Designing a nanobody against a DUF2384 domain protein

The target is a DUF2384 domain-containing protein from Alcaligenaceae.

Target sequence: MTESQRVSSIKAGLQTIWADAIKNAFEVSSPNMLVLMNLSSSTLERRRKSAQPLDLVASERLDRIASVALMAEGVFEDQEAAARWMSSSNVALGGDAPVMLCETELGARQVRRVLNALEWGGVV

Starting nanobody, numbered sequentially along its chain: QVQLQESGGGLVQAGGSLRLSCAASGRTFSLYAMGWFRQAPGKEREFVAAINLSDGITKYVDSVKGRFTISRDNSKNTVYLEMNSLKPEDTAVYYCGASELEIAYTSFEHFYLYWGQGTQVTVSS

Predicted structure:
């Protein structure tokens, strides 16, 4: 998949099944998934039933979480370890879970900085 | 919404070859990638190979590079894994998975939401 194809998918809107994938992979609570997607539970359910895609904001957030998760998998070389790291409170990140910090680009930048430090020598 | 059916597993001598197939049916137009994972007894399931269904870009785990080839036939909604130079270490149940996420995300098994039942590959020495 090219970056151009990825951008096109985000602009068209990711399907609600992406939310299910993220929730299951990182054991995100239902309230926290609604925070990440900036949606009410009724709106999410309506989009799921009508097969409507997520909006641009939610789509970018979910794509960003997936991208950071793949970076973590590359660092840990263990998908379960990466998933646990993404979902666990992290002192280097102020006690927040990496998956929830990816709600904003600035939070994701902090997560990527910690991952880079781990890859290059474990200094965080 | 998507069903996957693997076939082609079996018993083969070390150094031999097998070709696995995975046919997808249902809402296949929403799929971006299909891939193969394997699980040996007592081990966690591991990524083997994946292919992007639109542009054919492939991804492999290092241990199979040069020996395994993933390919697709979009007209049949089928993906193949050609396994050559098989080793006893390749013995596992091979699972086909499908993803609505693009190929860059598809080595991460948590992002596969559709799975087949698996096909056994046994490589004897």

All structures and binding changes described here are computational predictions, not experimental observations.

What happens when the nanobody's CDR3 loop takes two mutations, Tyr105 to Leu and Tyr114 to His? Result: Predicted binding is improved, and this variant becomes the running best. Tyr105 hydrogen-bonds to target Arg6 and Asp63 and lies against Trp18, Ala66, Ser67 and Leu70, while Tyr114 touches target Ile17. Neither replacement keeps a steady contact, but binder Leu101, Ile103 and Glu109 gain contacts with target Ala21, Trp18 and Gln79, respectively. The loop may settle better without the tyrosines, though neither mutation can be credited alone.

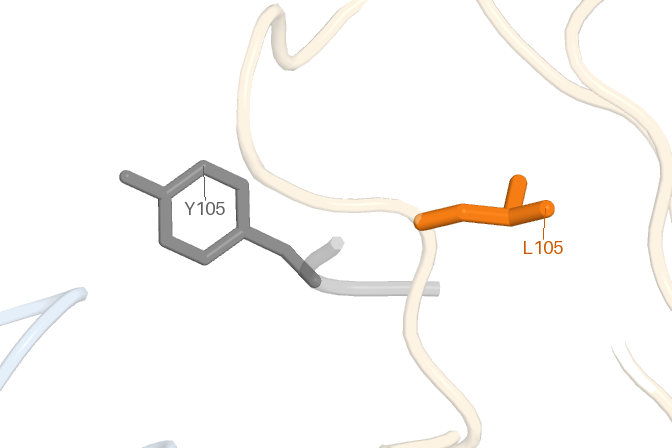
Tyr105 to Leu, with the old side chain gray and the new one orange; target residues, blue in the close-ups, are too distant to appear here. Dashes in these pictures mark polar contacts in a single prediction; the discussion ignores those that don't recur across predictions.

How does His110 to Glu, also in CDR3, fare? Result: The variant ranks worse. The histidine touches target Ala25 and Ala83 and hydrogen-bonds to Glu80, whereas the glutamate touches only Asn24 and Ala25. Binder Thr106 and Ser107 gain hydrogen bonds to target Glu73, but extra negative charge may be unwelcome near this acidic patch.

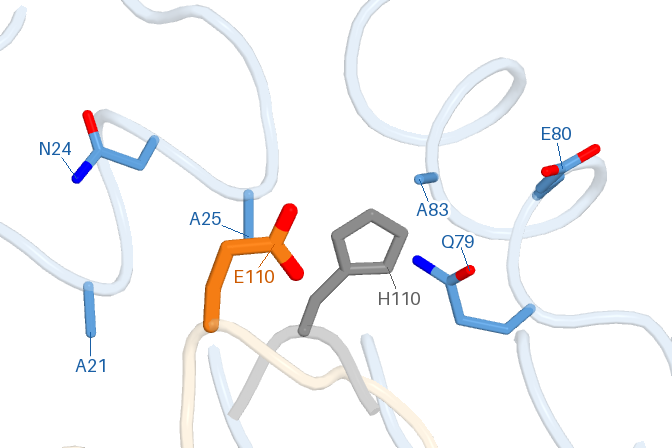
His110 to Glu, with target Asn24, Ala25, Glu80 and Ala83.

What does Ser107 to Tyr do in the middle of CDR3? Result: Computed binding goes down sharply. The serine's backbone hydrogen bond to target Gln79 gives way to tyrosine packing against Glu73 and Gln79. A bulky ring probably keeps the backbone from approaching its partner.

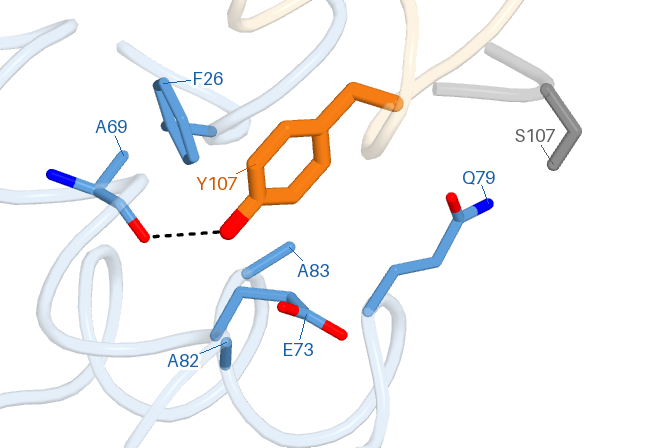
Ser107 to Tyr, with target Glu73 and Gln79.

What follows from pairing Thr106 to Asn with Phe111 to Met in CDR3? Result: Predicted binding is greatly reduced, and the variant has no reliable pose. Thr106 only grazes target Leu70, but Phe111 nestles among target Ile22, Phe26, Ala66, Ala69 and Leu70. Losing the ring from this hydrophobic patch is the likelier cause, although the mutations are not separated.

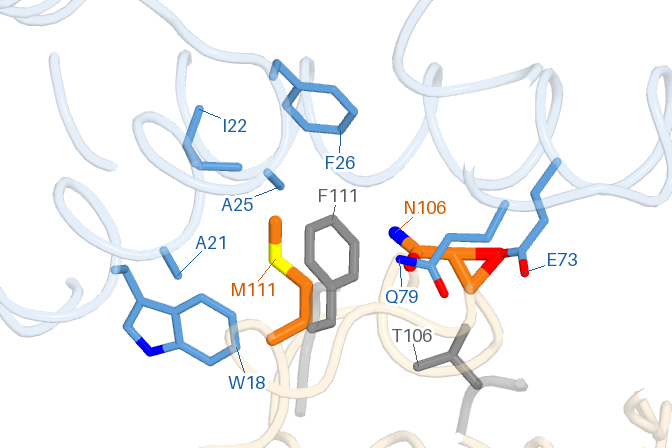
Thr106 to Asn and Phe111 to Met, with target Ile22, Phe26 and Glu73.

And Glu100 to Phe, near the start of CDR3? Result: This mutation is predicted to impair binding. Both side chains rest on target Ile17, so the ring finds no new partner. The contacts do not explain the decline.

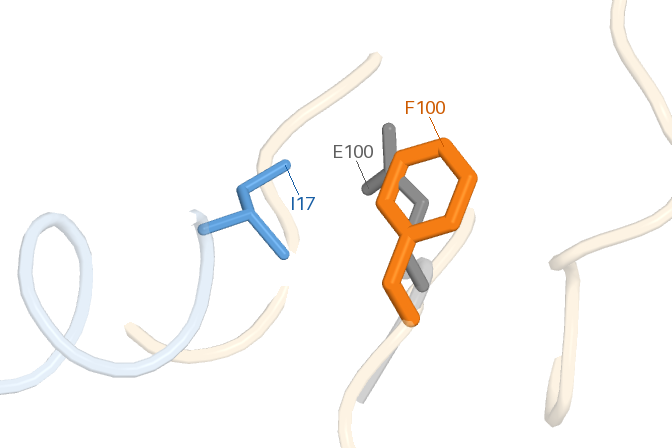
Glu100 to Phe, with target Ile17.

What is the effect of Leu113 to Trp, late in CDR3? Result: It is predicted to be strongly deleterious. Leucine sits against Ile17 and Ala21 on a target helix, while the tryptophan variant cannot be placed with confidence. The indole may be too large for that spot.

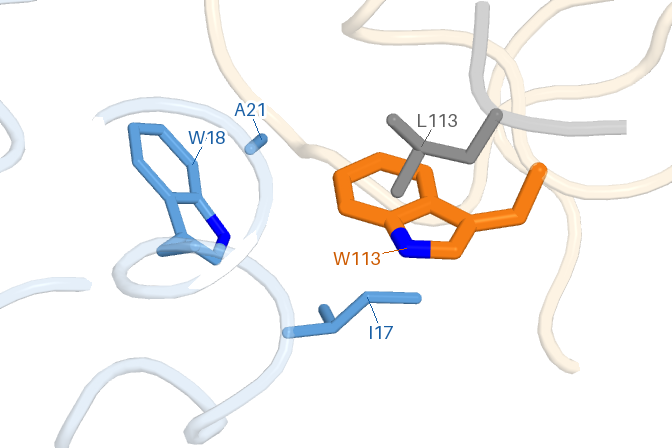
Leu113 to Trp, with target Ile17, Trp18 and Ala21.

How do the CDR3 mutations Ile103 to Asn and Ser107 to Glu perform together? Result: Computed binding goes down. Ile103 touches target Trp18 and Ala66; asparagine keeps Trp18, reaches Met1 and Arg6, and hydrogen-bonds to Asp63. Glu107 retains the backbone bond to target Gln79 but brings its negative charge close to Glu73. Charge repulsion, weaker hydrophobic packing or both may outweigh the new bond.

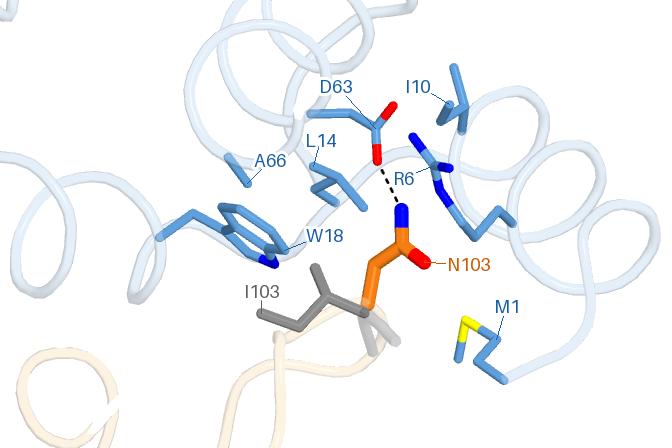
Ile103 to Asn, with target Met1, Arg6, Trp18, Asp63 and Ala66.

What about Phe111 to Gly combined with Leu113 to Tyr? Result: The variant ranks far worse and has no dependable pose. Glycine removes the ring from the target's Ile22 and Phe26 patch, and tyrosine adds bulk where leucine meets target Ile17 and Ala21. Either could be responsible.

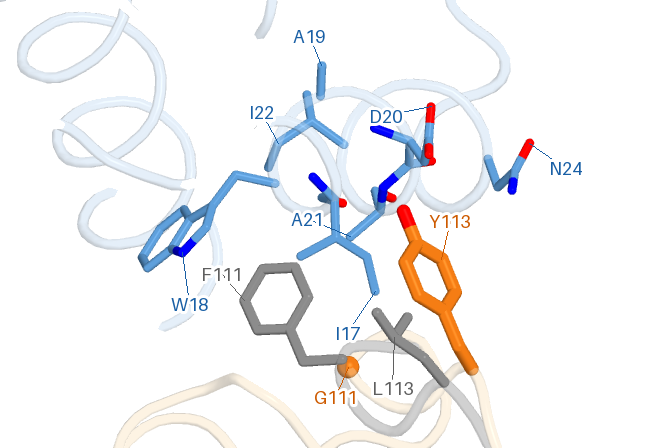
Phe111 to Gly and Leu113 to Tyr, laid onto the earlier pose, with target Ile17, Ala21 and Ile22.

Where does Leu101 to Tyr, early in CDR3, lead? Result: Predicted binding is essentially unchanged, so the running best stays. Leucine contacts target Ile17, Trp18 and Ala21. Tyrosine keeps Trp18, reaches Leu14 and hydrogen-bonds to Asp63, while the pose shifts and binder Ser107 loses its bond to target Gln79. Gains and losses appear to cancel.

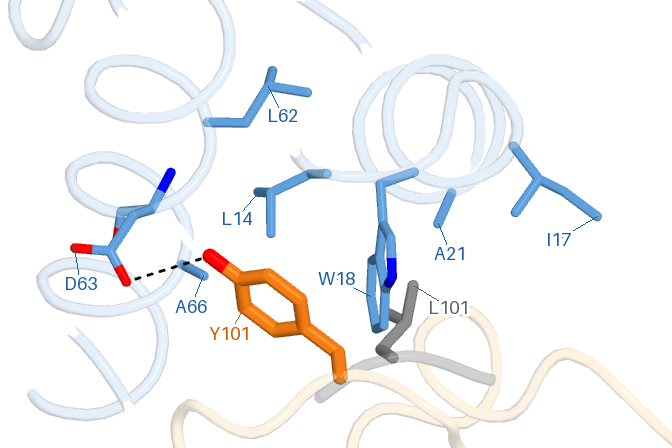
Leu101 to Tyr, with target Leu14, Trp18 and Asp63.

What happens with Ser107 to Asn plus Phe111 to Met? Result: The pair is predicted to impair binding severely. The running best bonds to target Gln79 through Ser107 and covers the hydrophobic patch with Phe111, but this variant has no trustworthy pose. Met111 again accompanies a steep drop, suggesting that a flexible chain substitutes poorly for the ring, though Asn107 may contribute.

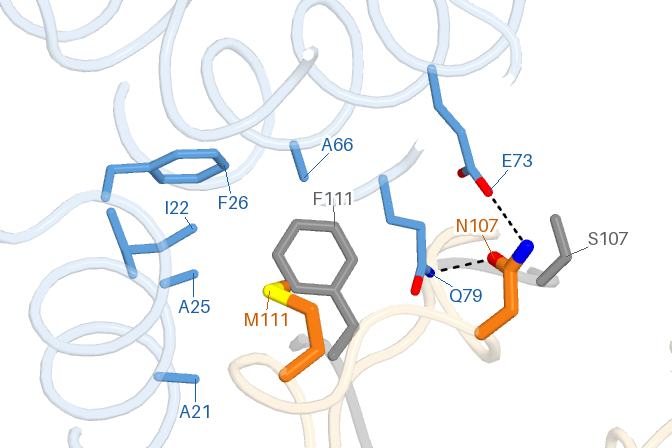
Ser107 to Asn and Phe111 to Met, with target Ile22, Phe26 and Gln79.

How does CDR3 respond to Phe108 to Trp together with Phe111 to Gly? Result: Computed binding falls steeply, and the pose becomes uncertain. Phe108 lies against target Phe26, Glu73 and Gln79, sharing Phe26 with binder Phe111. Enlarging one ring evidently does not make up for deleting the other, but the tryptophan's own effect is unknown.

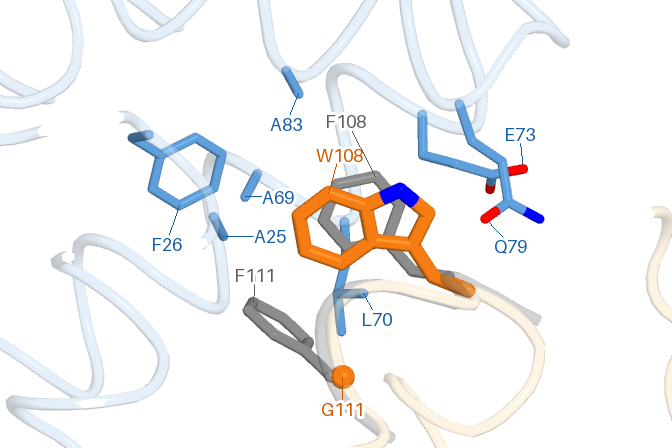
Phe108 to Trp and Phe111 to Gly, laid onto the earlier pose, with target Phe26, Glu73 and Gln79.

What does His110 to Tyr do? Result: Predicted binding is much reduced. Tyrosine keeps the contact with target Ala25 but loses Ala83 and the hydrogen bond to Glu80, and neighboring binder Glu109 stops packing against target Gln79. The larger ring may crowd this part of the loop.

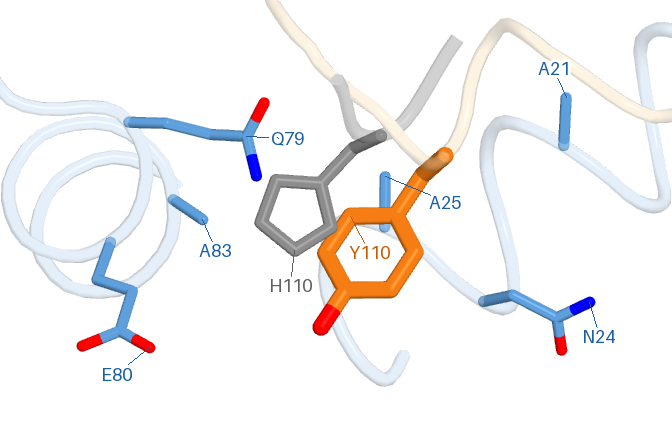
His110 to Tyr, with target Ala25, Glu80 and Ala83.

And His110 to Ala? Result: Predicted binding is greatly improved, making this the running best. Alanine gives up target Glu80 and Ala83 and sits against Asn24 and Ala25. Binder Ser107 and Glu109 lose their backbone bonds to target Gln79, while Thr106 and Ser107 bond to target Glu73 and Phe111 reaches target Ala21. The Glu110 variant also makes those Glu73 bonds, so they cannot be the whole explanation. A small, uncharged side chain probably lets the loop seat more comfortably.

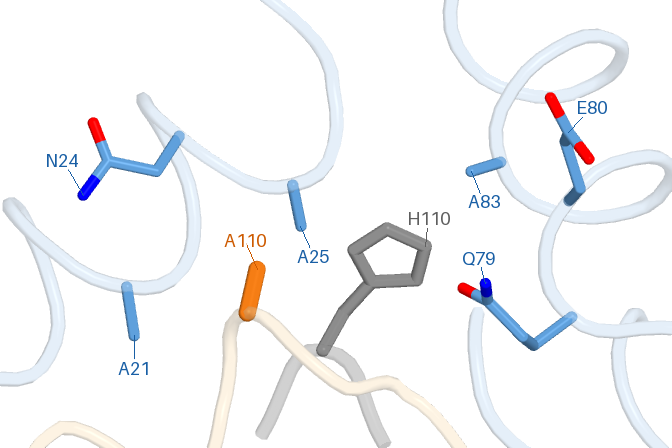
His110 to Ala, with target Asn24, Ala25, Glu80 and Ala83.

With Ala110 in place, how does Phe108 to Arg fare? Result: It ranks far worse, with no convincing pose. Phe108 now fits among target Phe26, Ala69, Glu73, Gln79, Ala82 and Ala83. Despite the nearby acid, this largely nonpolar pocket seems to suit a ring better than a positive charge.

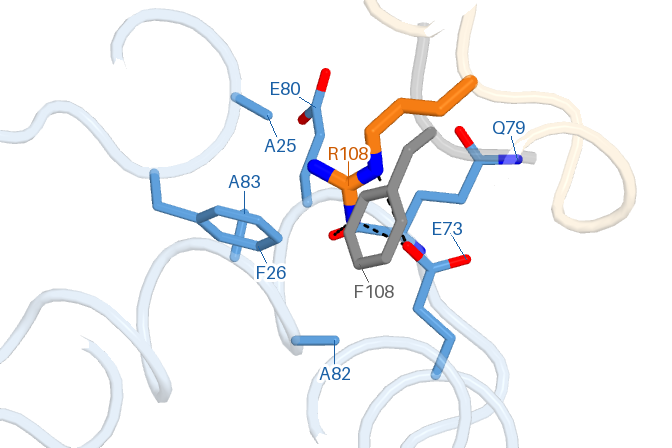
Phe108 to Arg, with target Phe26, Glu73, Ala82 and Ala83.

What comes of Ile103 to Gly together with Thr106 to Gly? Result: The combination is predicted to be highly deleterious. Ile103's packing on target Trp18 and Thr106's hydrogen bond to target Glu73 disappear, and the glycines only brush the surface. Binder Glu102 gains a salt bridge to target Arg6 but also nears the negative Asp63. Lost contacts and a floppier loop may both contribute.

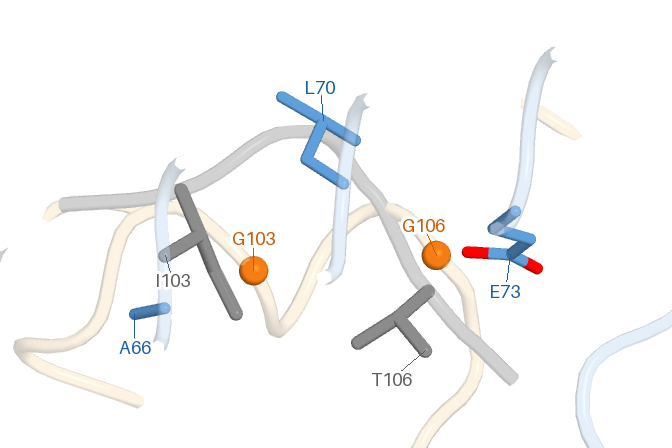
Ile103 to Gly and Thr106 to Gly, with target Ala66, Leu70 and Glu73.

What is the effect of Glu102 to Ala in CDR3? Result: Computed binding goes down substantially. Alanine still touches target Met1 but cannot make the glutamate's hydrogen bond to Ser9, and binder Phe111 loses contact with target Ala25. That bond may help anchor the loop.

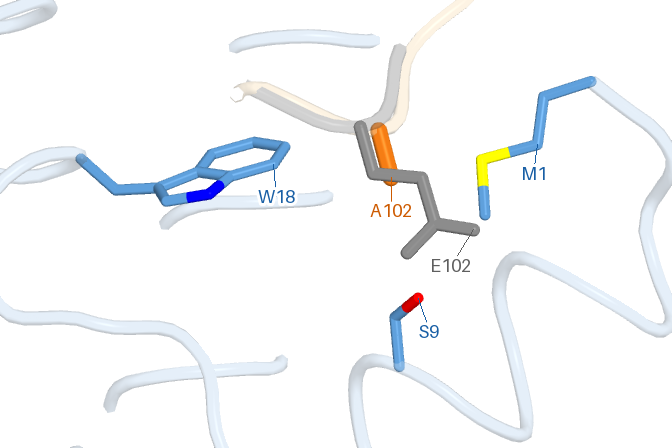
Glu102 to Ala, with target Met1, Ser9 and Trp18.

The best design overall carries Tyr105 to Leu, Tyr114 to His and His110 to Ala. It ranks far better than the start, and its interface is predicted with confidence.

Final sequence: QVQLQESGGGLVQAGGSLRLSCAASGRTFSLYAMGWFRQAPGKEREFVAAINLSDGITKYVDSVKGRFTISRDNSKNTVYLEMNSLKPEDTAVYYCGASELEIALTSFEAFYLHWGQGTQVTVSS

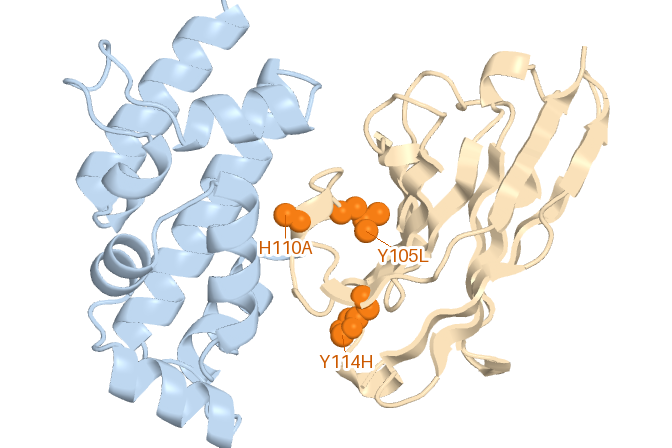
The final complex, with the target pale blue, the binder pale orange and the mutated side chains as orange spheres.

For this target, the predictions favor a CDR3 that presses hydrophobic side chains against the helices. Binder Phe108 fills the pocket around target Phe26, Ala69 and Ala82, and Phe111 covers target Ala21, Ile22, Ala25 and Phe26, although position 111 is only ever changed alongside another. Binder Leu101, Ile103 and Leu113 cover target Ile17 and Trp18, with tyrosine tolerated at 101. Polar anchors complete the interface: binder Glu102 to target Ser9, and the small hydroxyl-bearing Thr106 and Ser107 to target Glu73.

The predictions also favor alanine at binder position 110, glutamate over phenylalanine at 100, and leucine at 105 paired with histidine at 114. They argue against bulky rings at 107, 110 and 113, arginine at 108, stripping side chains down to glycine, and adding negative charge near target Glu73 and Glu80.